Client: Which surface of the target, an ABM domain-containing protein, does this 89-residue minibinder cover?
Target sequence: MSNIVELASFYLKKEVSLPDFFQVSDKFNSEFLSVQKGYISRKLLVNGEKWLDLVIWETMEDAQNAVKEFYNSKPALEYASFMLENEGDLLHFSVQKSY
Starting binder: DQEEEEEEKEERIRRIIRFMLSAFRFFLRTFLRALREIIAEAHHHDGDHHEEEIERKMKMLRDMFRNFINVMRNLLEEILEELEELEHQ

Here is the predicted structure of the unmutated complex.
Amino acid sequence: MSNIVELASFYLKKEVSLPDFFQVSDKFNSEFLSVQKGYISRKLLVNGEKWLDLVIWETMEDAQNAVKEFYNSKPALEYASFMLENEGDLLHFSVQKSY
Amino acid sequence: DQEEEEEEKEERIRRIIRFMLSAFRFFLRTFLRALREIIAEAHHHDGDHHEEEIERKMKMLRDMFRNFINVMRNLLEEILEELEELEHQ
């Protein structure tokens, strides 16, 4: 059974301060992600202005359920409200090999 | 004082509305992107497995939409509560 790698890419709105963004990110992690079935780990990454949320899930079903539940969570939607709505992508990959 | 309290309630209502608008735009783009992908997939013929996957994705879309409606309704109720408090001064 292979783990799932979730890659959520986005850009922040122009006037967002990083301390405020990290505060909503911490709340999103503690109140939403960490309590989702199948959640394993998260890394919040940046390269220049492009951000990437890298999340590891146990199964594709768990990852897909979390996408659905995201829209039932005020902390998750608050986190998303810091992002440019026209920019971003959400991809899920099955791990085929680990080295 | 009362003027300061009224300004705080107005600002709270503004923040709720601003949040609702941002969440709605984010939801709509996600929803429409997913729907476009389902429509594109439906134009590719692949038998029974293809139809089951499309039906599962459609169910996921409906559940997402329902969840979002519930959050928006709760936010509107919060606005109504603030307005009622201003009315009953």
């Amino acid at each position: 059974m292979s783990n799932i790698v979730e890659l959520a890419s986005f850009y922040l709105k122009k006037e967002v301060s990083l301390p405020d963004f990290f505060q909503v990110s911490d709340k999103f992690n503690s109140e939403f992600l960490s309590v989702q079935k199948g959640y394993i780990s998260r890394k919040l990454l940046v390269n220049g202005e492009k951000w990437l949320d890298l999340v590891i899930w146990e199964t594709m079903e768990d990852a897909q359920n979390a996408v659905k539940e995201f829209y039932n969570s005020k902390p998750a939607l608050e986190y998303a409200s810091f992002m440019l709505e026209n920019e971003g992508d959400l991809l899920h990959f099955s791990v085929q090999k680990s080295y | 004082d009362q003027e300061e309290e009224e300004e705080e309630k107005e600002e709270r209502i503004r923040r709720i509305i601003r949040f609702m608008l941002s969440a709605f735009r984010f939801f709509l783009r996600t929803f429409l992107r997913a729907l476009r992908e389902i429509i594109a997939e439906a134009h590719h013929h692949d038998g029974d497995h293809h139809e089951e996957e499309i039906e599962r994705k459609m169910k996921m879309l409906r559940d997402m939409f329902r969840n979002f409606i519930n959050v928006m309704r709760n936010l509107l109720e919060e606005i109504l509560e603030e307005l009622e408090e201003l009315e009953h001064q």

Consultant: Two binder helices lie across a mostly helical patch, from the target's Gln64 to Ser81, and reach the loop and strand that follow. All structures and binding effects here are computed predictions, not measurements.

Client: The binder's Phe68 rests against the target's Tyr71 and Leu77. What does F68K do?

Consultant: Predicted binding is weaker, and the complex has no reliable pose. A charged amine probably suits these hydrophobic neighbors poorly.

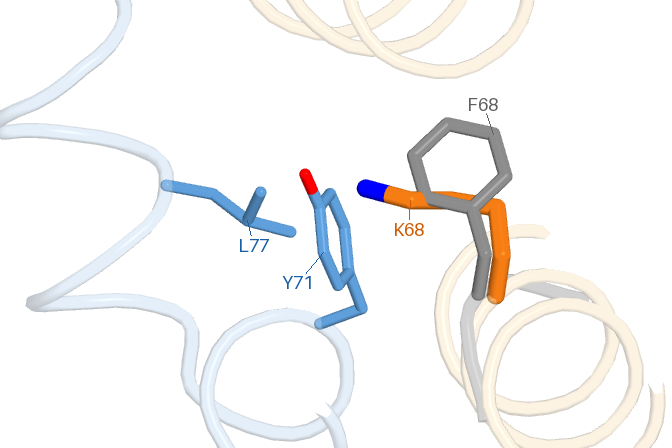
F68K beside the target's Tyr71 and Leu77, with the old side chain gray, the new one orange and target residues blue. These views use one predicted model apiece and draw its polar contacts as dashes; the text counts only contacts that most of the models share.

Client: The binder's Ser22 hydrogen-bonds to the target's Lys13 and touches Ser81. How about S22Y?

Consultant: It is predicted to impair binding. The binder's placement becomes uncertain, perhaps because tyrosine is too bulky for serine's niche.

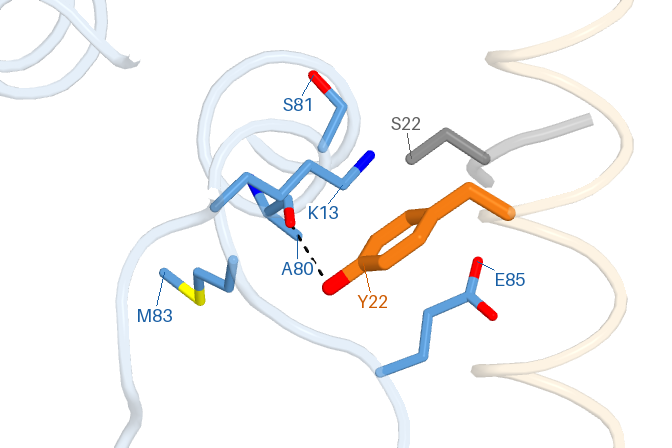
S22Y near the target's Lys13 and Ser81.

Client: D63V replaces a binder aspartate that lies against the target's Lys68 and forms a salt bridge with it.

Consultant: The mutation is predicted to be deleterious, with no dependable pose. Valine cannot pair with lysine's charge, which may explain the loss.

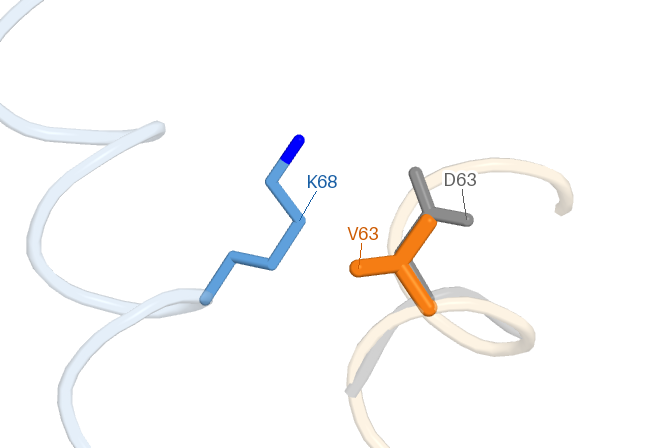
D63V next to the target's Lys68.

Client: And N67I? The binder's Asn67 hydrogen-bonds to the backbone of the target's Lys68 and contacts Tyr71 and Asn72.

Consultant: That is predicted to weaken binding. The new contacts are uncertain, but isoleucine cannot donate that hydrogen bond, and its loss plausibly matters.

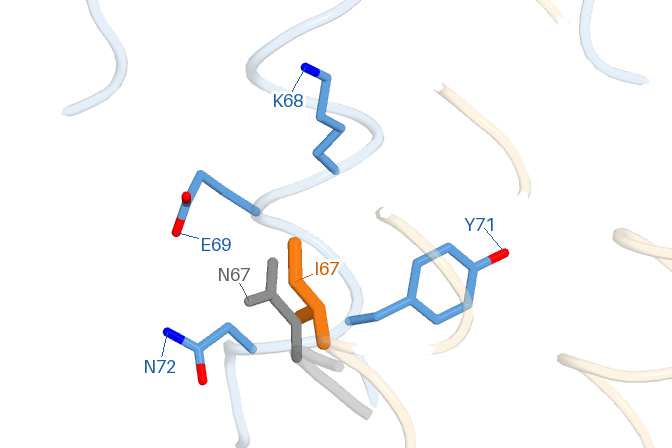
N67I with the target's Lys68, Tyr71 and Asn72.

Client: The binder's Val71 sits against the target's Asn72 and Leu77. What happens with V71F?

Consultant: Predicted binding is much stronger. The ring keeps those partners and reaches the target's Lys74, although the binder's Glu78 loses its salt bridge to that lysine. Phenylalanine probably covers surface that valine leaves exposed. This variant becomes the parent sequence.

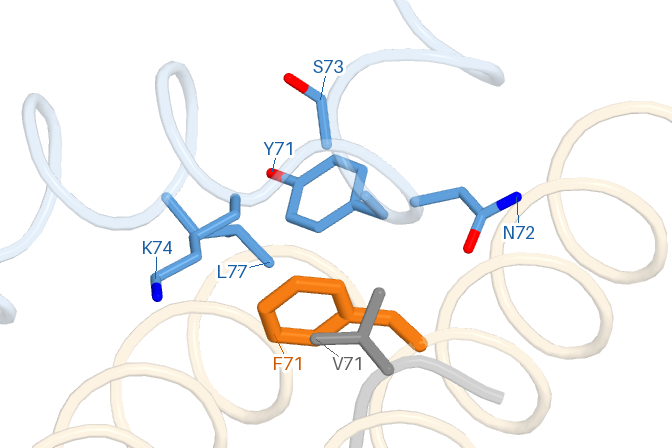
V71F among the target's Asn72, Lys74 and Leu77.

Client: R56K/F71Y changes that ring, along with the binder's Arg56, which only grazes the target's Gln64.

Consultant: The pair is predicted to impair binding severely. The binder's Lys56 finds no lasting partner, while its new tyrosine still meets the target's Asn72, Lys74 and Leu77. The hydroxyl may be costly to bury, but the contacts do not explain the drop or single out either mutation.

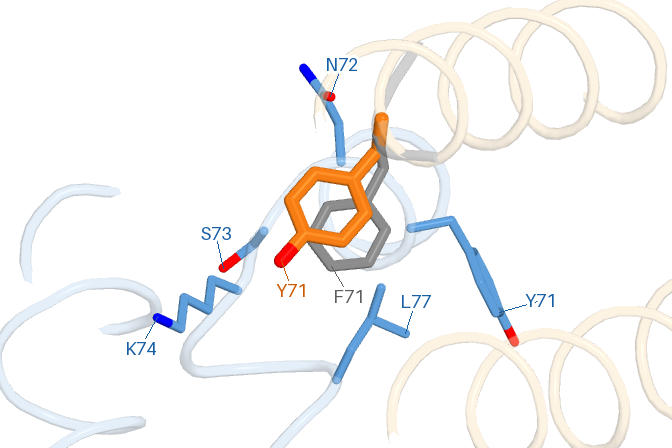
F71Y with the target's Asn72, Lys74 and Leu77.

Client: The binder's Phe26 nestles against the target's Phe70, Tyr71 and Ala80, and its Phe27 also meets Tyr71. What about F26I/F27W?

Consultant: Predicted binding is far weaker, and no clear pose emerges. Shrinking one side chain while enlarging its neighbor may spoil a close aromatic fit, though either could be responsible.

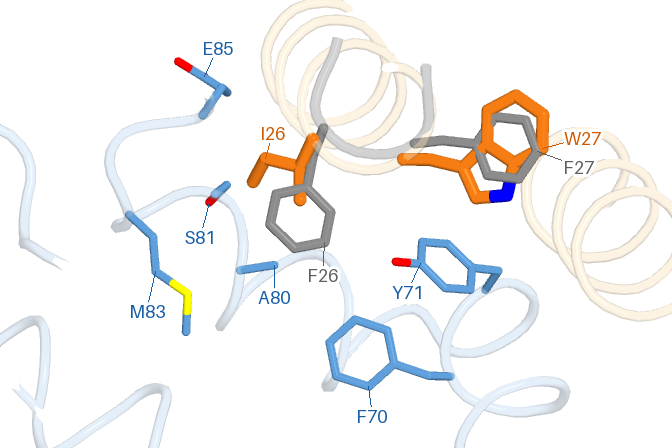
F26I/F27W near the target's Phe70, Tyr71 and Ala80.

Client: F68Y adds a hydroxyl to the binder ring that touches the target's Tyr71 and Leu77.

Consultant: It is predicted to weaken binding. The new ring merely brushes the target's Tyr71 and loses Leu77, suggesting that a polar tip fits badly here.

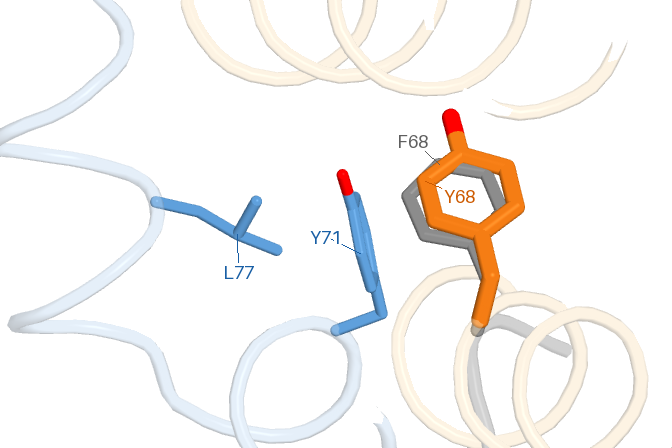
F68Y beside the target's Tyr71 and Leu77.

Client: And F68Q, against those same target residues?

Consultant: This is predicted to be strongly deleterious, leaving the pose unresolved. Like lysine and tyrosine, glutamine brings a polar group to a site that seems to prefer hydrocarbon.

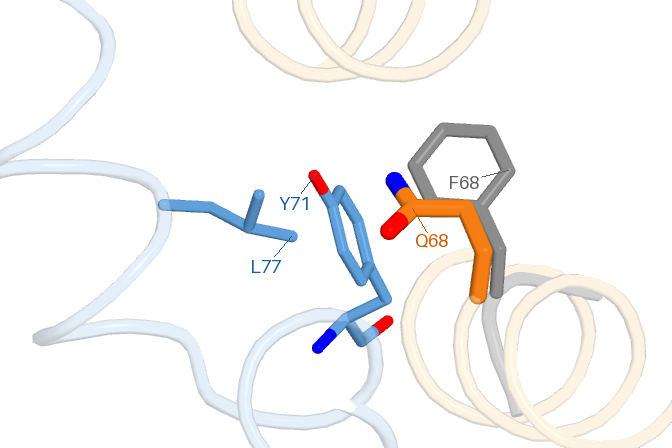
F68Q with the target's Tyr71 and Leu77.

Client: The binder's Arg29 lies along the target's Glu85 and Asn86, hydrogen-bonding to the Glu85 backbone. How does R29F fare?

Consultant: It is predicted to improve binding and joins the parent sequence. The ring covers both residues without that bond. The binder gains a salt bridge from Arg25 to the target's Glu85 and a hydrogen bond from Asn70 to the target's Asn72. Meanwhile, its Thr30 loses its hold on the target's Tyr71, and its Arg33 no longer pairs with the target's Asp89. A flat face may suit this loop, though the rearrangement could contribute too.

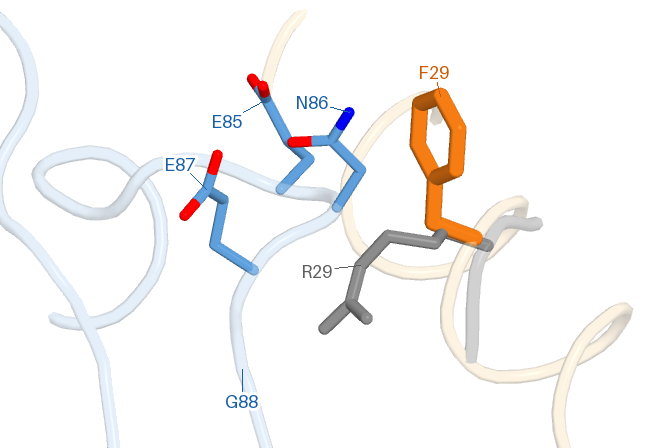
R29F against the target's Glu85 and Asn86.

Client: What about T30N/A34G? The binder's Thr30 now just skims the target's Tyr71, and its Ala34 has no stable target contact.

Consultant: Predicted binding is stronger, so both mutations carry forward. The binder's Asn30 still only skims that tyrosine, and Gly34 has no steady partner. The contacts leave the gain unexplained, and neither mutation can be credited alone.

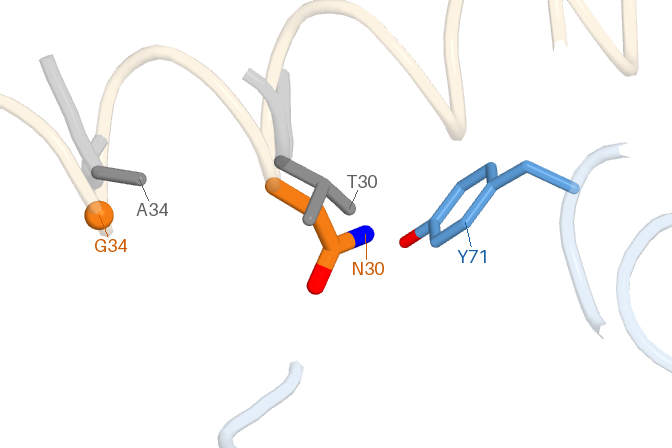
T30N/A34G near the target's Tyr71.

Client: A23S/F68I changes the binder's Ala23, which touches the target's Leu77, and its Phe68, which touches Tyr71 and Leu77.

Consultant: The pair is predicted to be neutral, and the parent sequence stays. The binder's Ser23 keeps the target's Leu77, while Ile68 keeps only Tyr71. The binder's Arg33 regains the target's Asp89, but its Phe71 loses a backbone hydrogen bond to the target's Asn72. Position 68 may need nonpolar character more than a ring, although the accompanying changes cloud that inference.

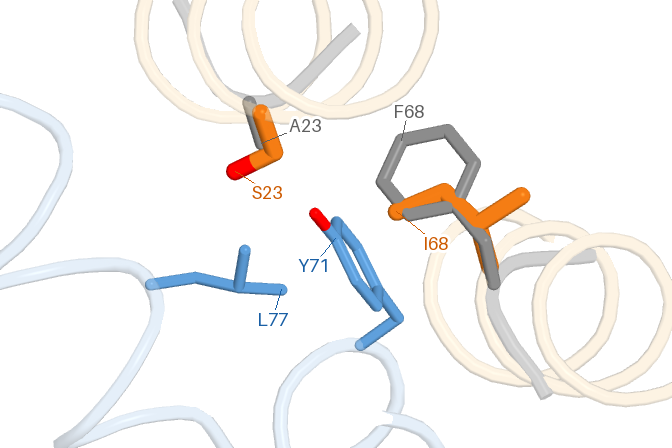
A23S/F68I beside the target's Tyr71 and Leu77.

Client: The binder's Phe19 spans the target's Lys74, Leu77 and Glu78, with Ala23 also on Leu77. What does F19Y/A23Y do?

Consultant: It is predicted to weaken binding greatly, and the binder has no convincing placement. Tyrosine may overcrowd alanine's space, but the added hydroxyl at 19 could also be at fault.

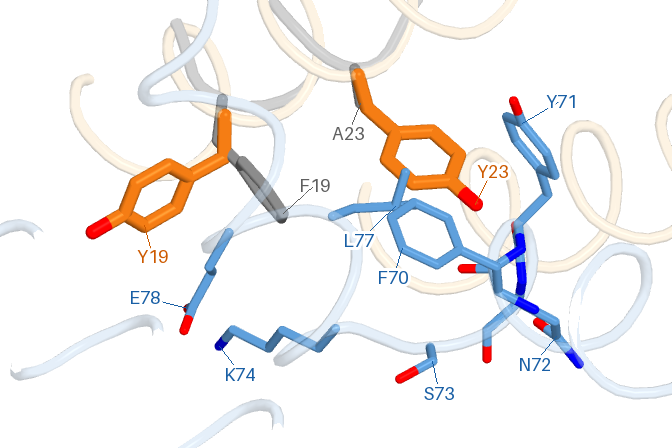
F19Y/A23Y near the target's Lys74, Leu77 and Glu78.

Client: The binder's Arg33 hydrogen-bonds to the backbone of the target's Gly88. And R33K?

Consultant: Predicted binding is essentially unchanged. Lysine forms a salt bridge with the target's Asp89 instead, apparently an even trade. Arginine is retained.

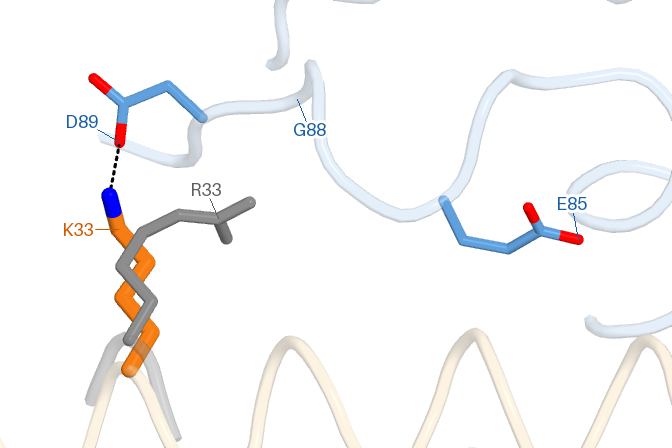
R33K with the target's Gly88 and Asp89.

Client: G47S alters a binder loop residue with no regular target contact.

Consultant: It is predicted to be neutral and is not kept. Serine also stays off the target, which likely explains the result, although the binder's Ala23 loses touch with the target's Leu77.

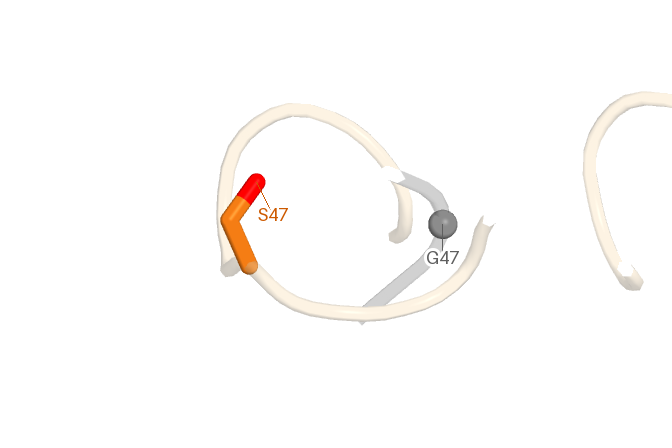
G47S in the binder's loop, with no target residue close enough to draw.

Client: F19D/F26L replaces the binder's ring on the target's Lys74, Leu77 and Glu78, and its ring on Phe70, Tyr71 and Ala80.

Consultant: Predicted binding is much weaker. Asp19 only grazes the target's Ser81, and Leu26 keeps just Tyr71. Polar contacts reshuffle, some gained and some lost, and the binder's Phe68 slips off the target's Leu77. Lost hydrophobic packing is the likely cause, though the two mutations cannot be separated.

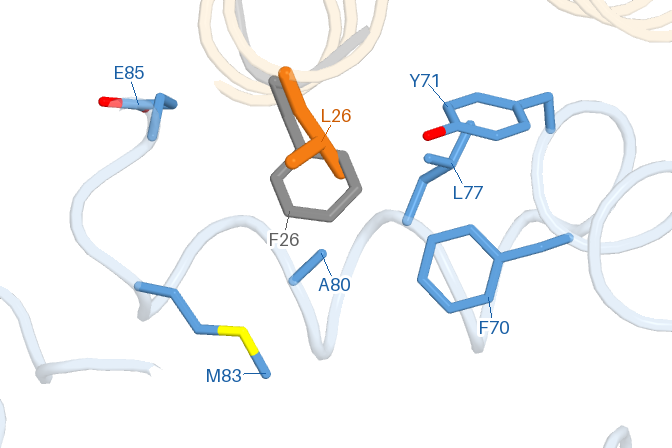
F26L near the target's Phe70, Tyr71 and Ala80.

Client: The binder's Arg56 now has no lasting target partner. What about R56Q?

Consultant: It is predicted to leave binding about the same, and is not adopted. Glutamine finds no partner either. That tolerance hints that F71Y drives the predicted loss in R56K/F71Y, though neither lysine nor tyrosine appears alone.

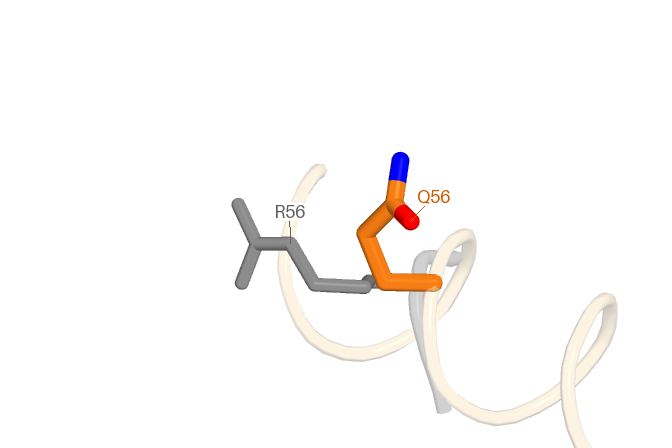
R56Q, with no target residue close enough to draw.

Client: Which design is best overall?

Consultant: The one carrying R29F/T30N/A34G/V71F. Its predicted binding is much stronger than the starting binder's, and its interface is modelled with confidence.
Final binder: DQEEEEEEKEERIRRIIRFMLSAFRFFLFNFLRGLREIIAEAHHHDGDHHEEEIERKMKMLRDMFRNFINFMRNLLEEILEELEELEHQ

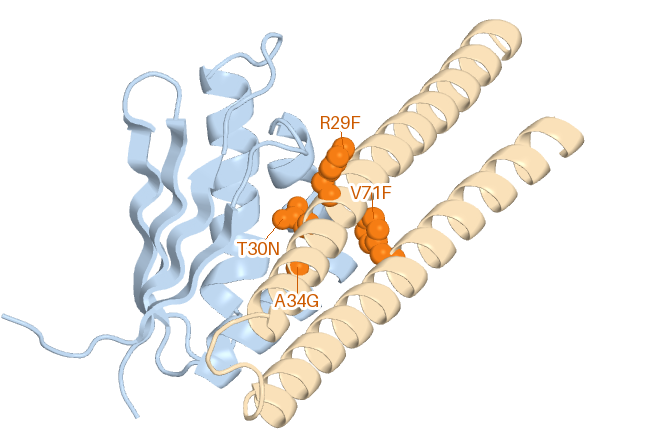
The final complex, with the target pale blue, the binder pale orange and side chains that differ from the start as orange spheres.

Client: So what does this target want from a binder?

Consultant: The predictions favor a hydrophobic center over the target's Tyr71 and Leu77. That means phenylalanine at binder position 71, a nonpolar side chain at 68, and, judging from paired mutations, phenylalanines at 19, 26 and 27 with a small residue at 23. Around it, they favor the binder's Phe29 on the target's Glu85 and Asn86, a small hydrogen-bonding Ser22 by the target's Lys13, and Asp63 and Asn67 engaging the side chain and backbone of the target's Lys68.

Binder position 33 accepts arginine or lysine, 47 and 56 tolerate the single mutations tried, and Asn30 with Gly34 is favored for unclear reasons. The predictions argue against polar groups in place of the central phenylalanines, bulk at 22 and probably 23, and hydrophobic replacements at 63 and 67.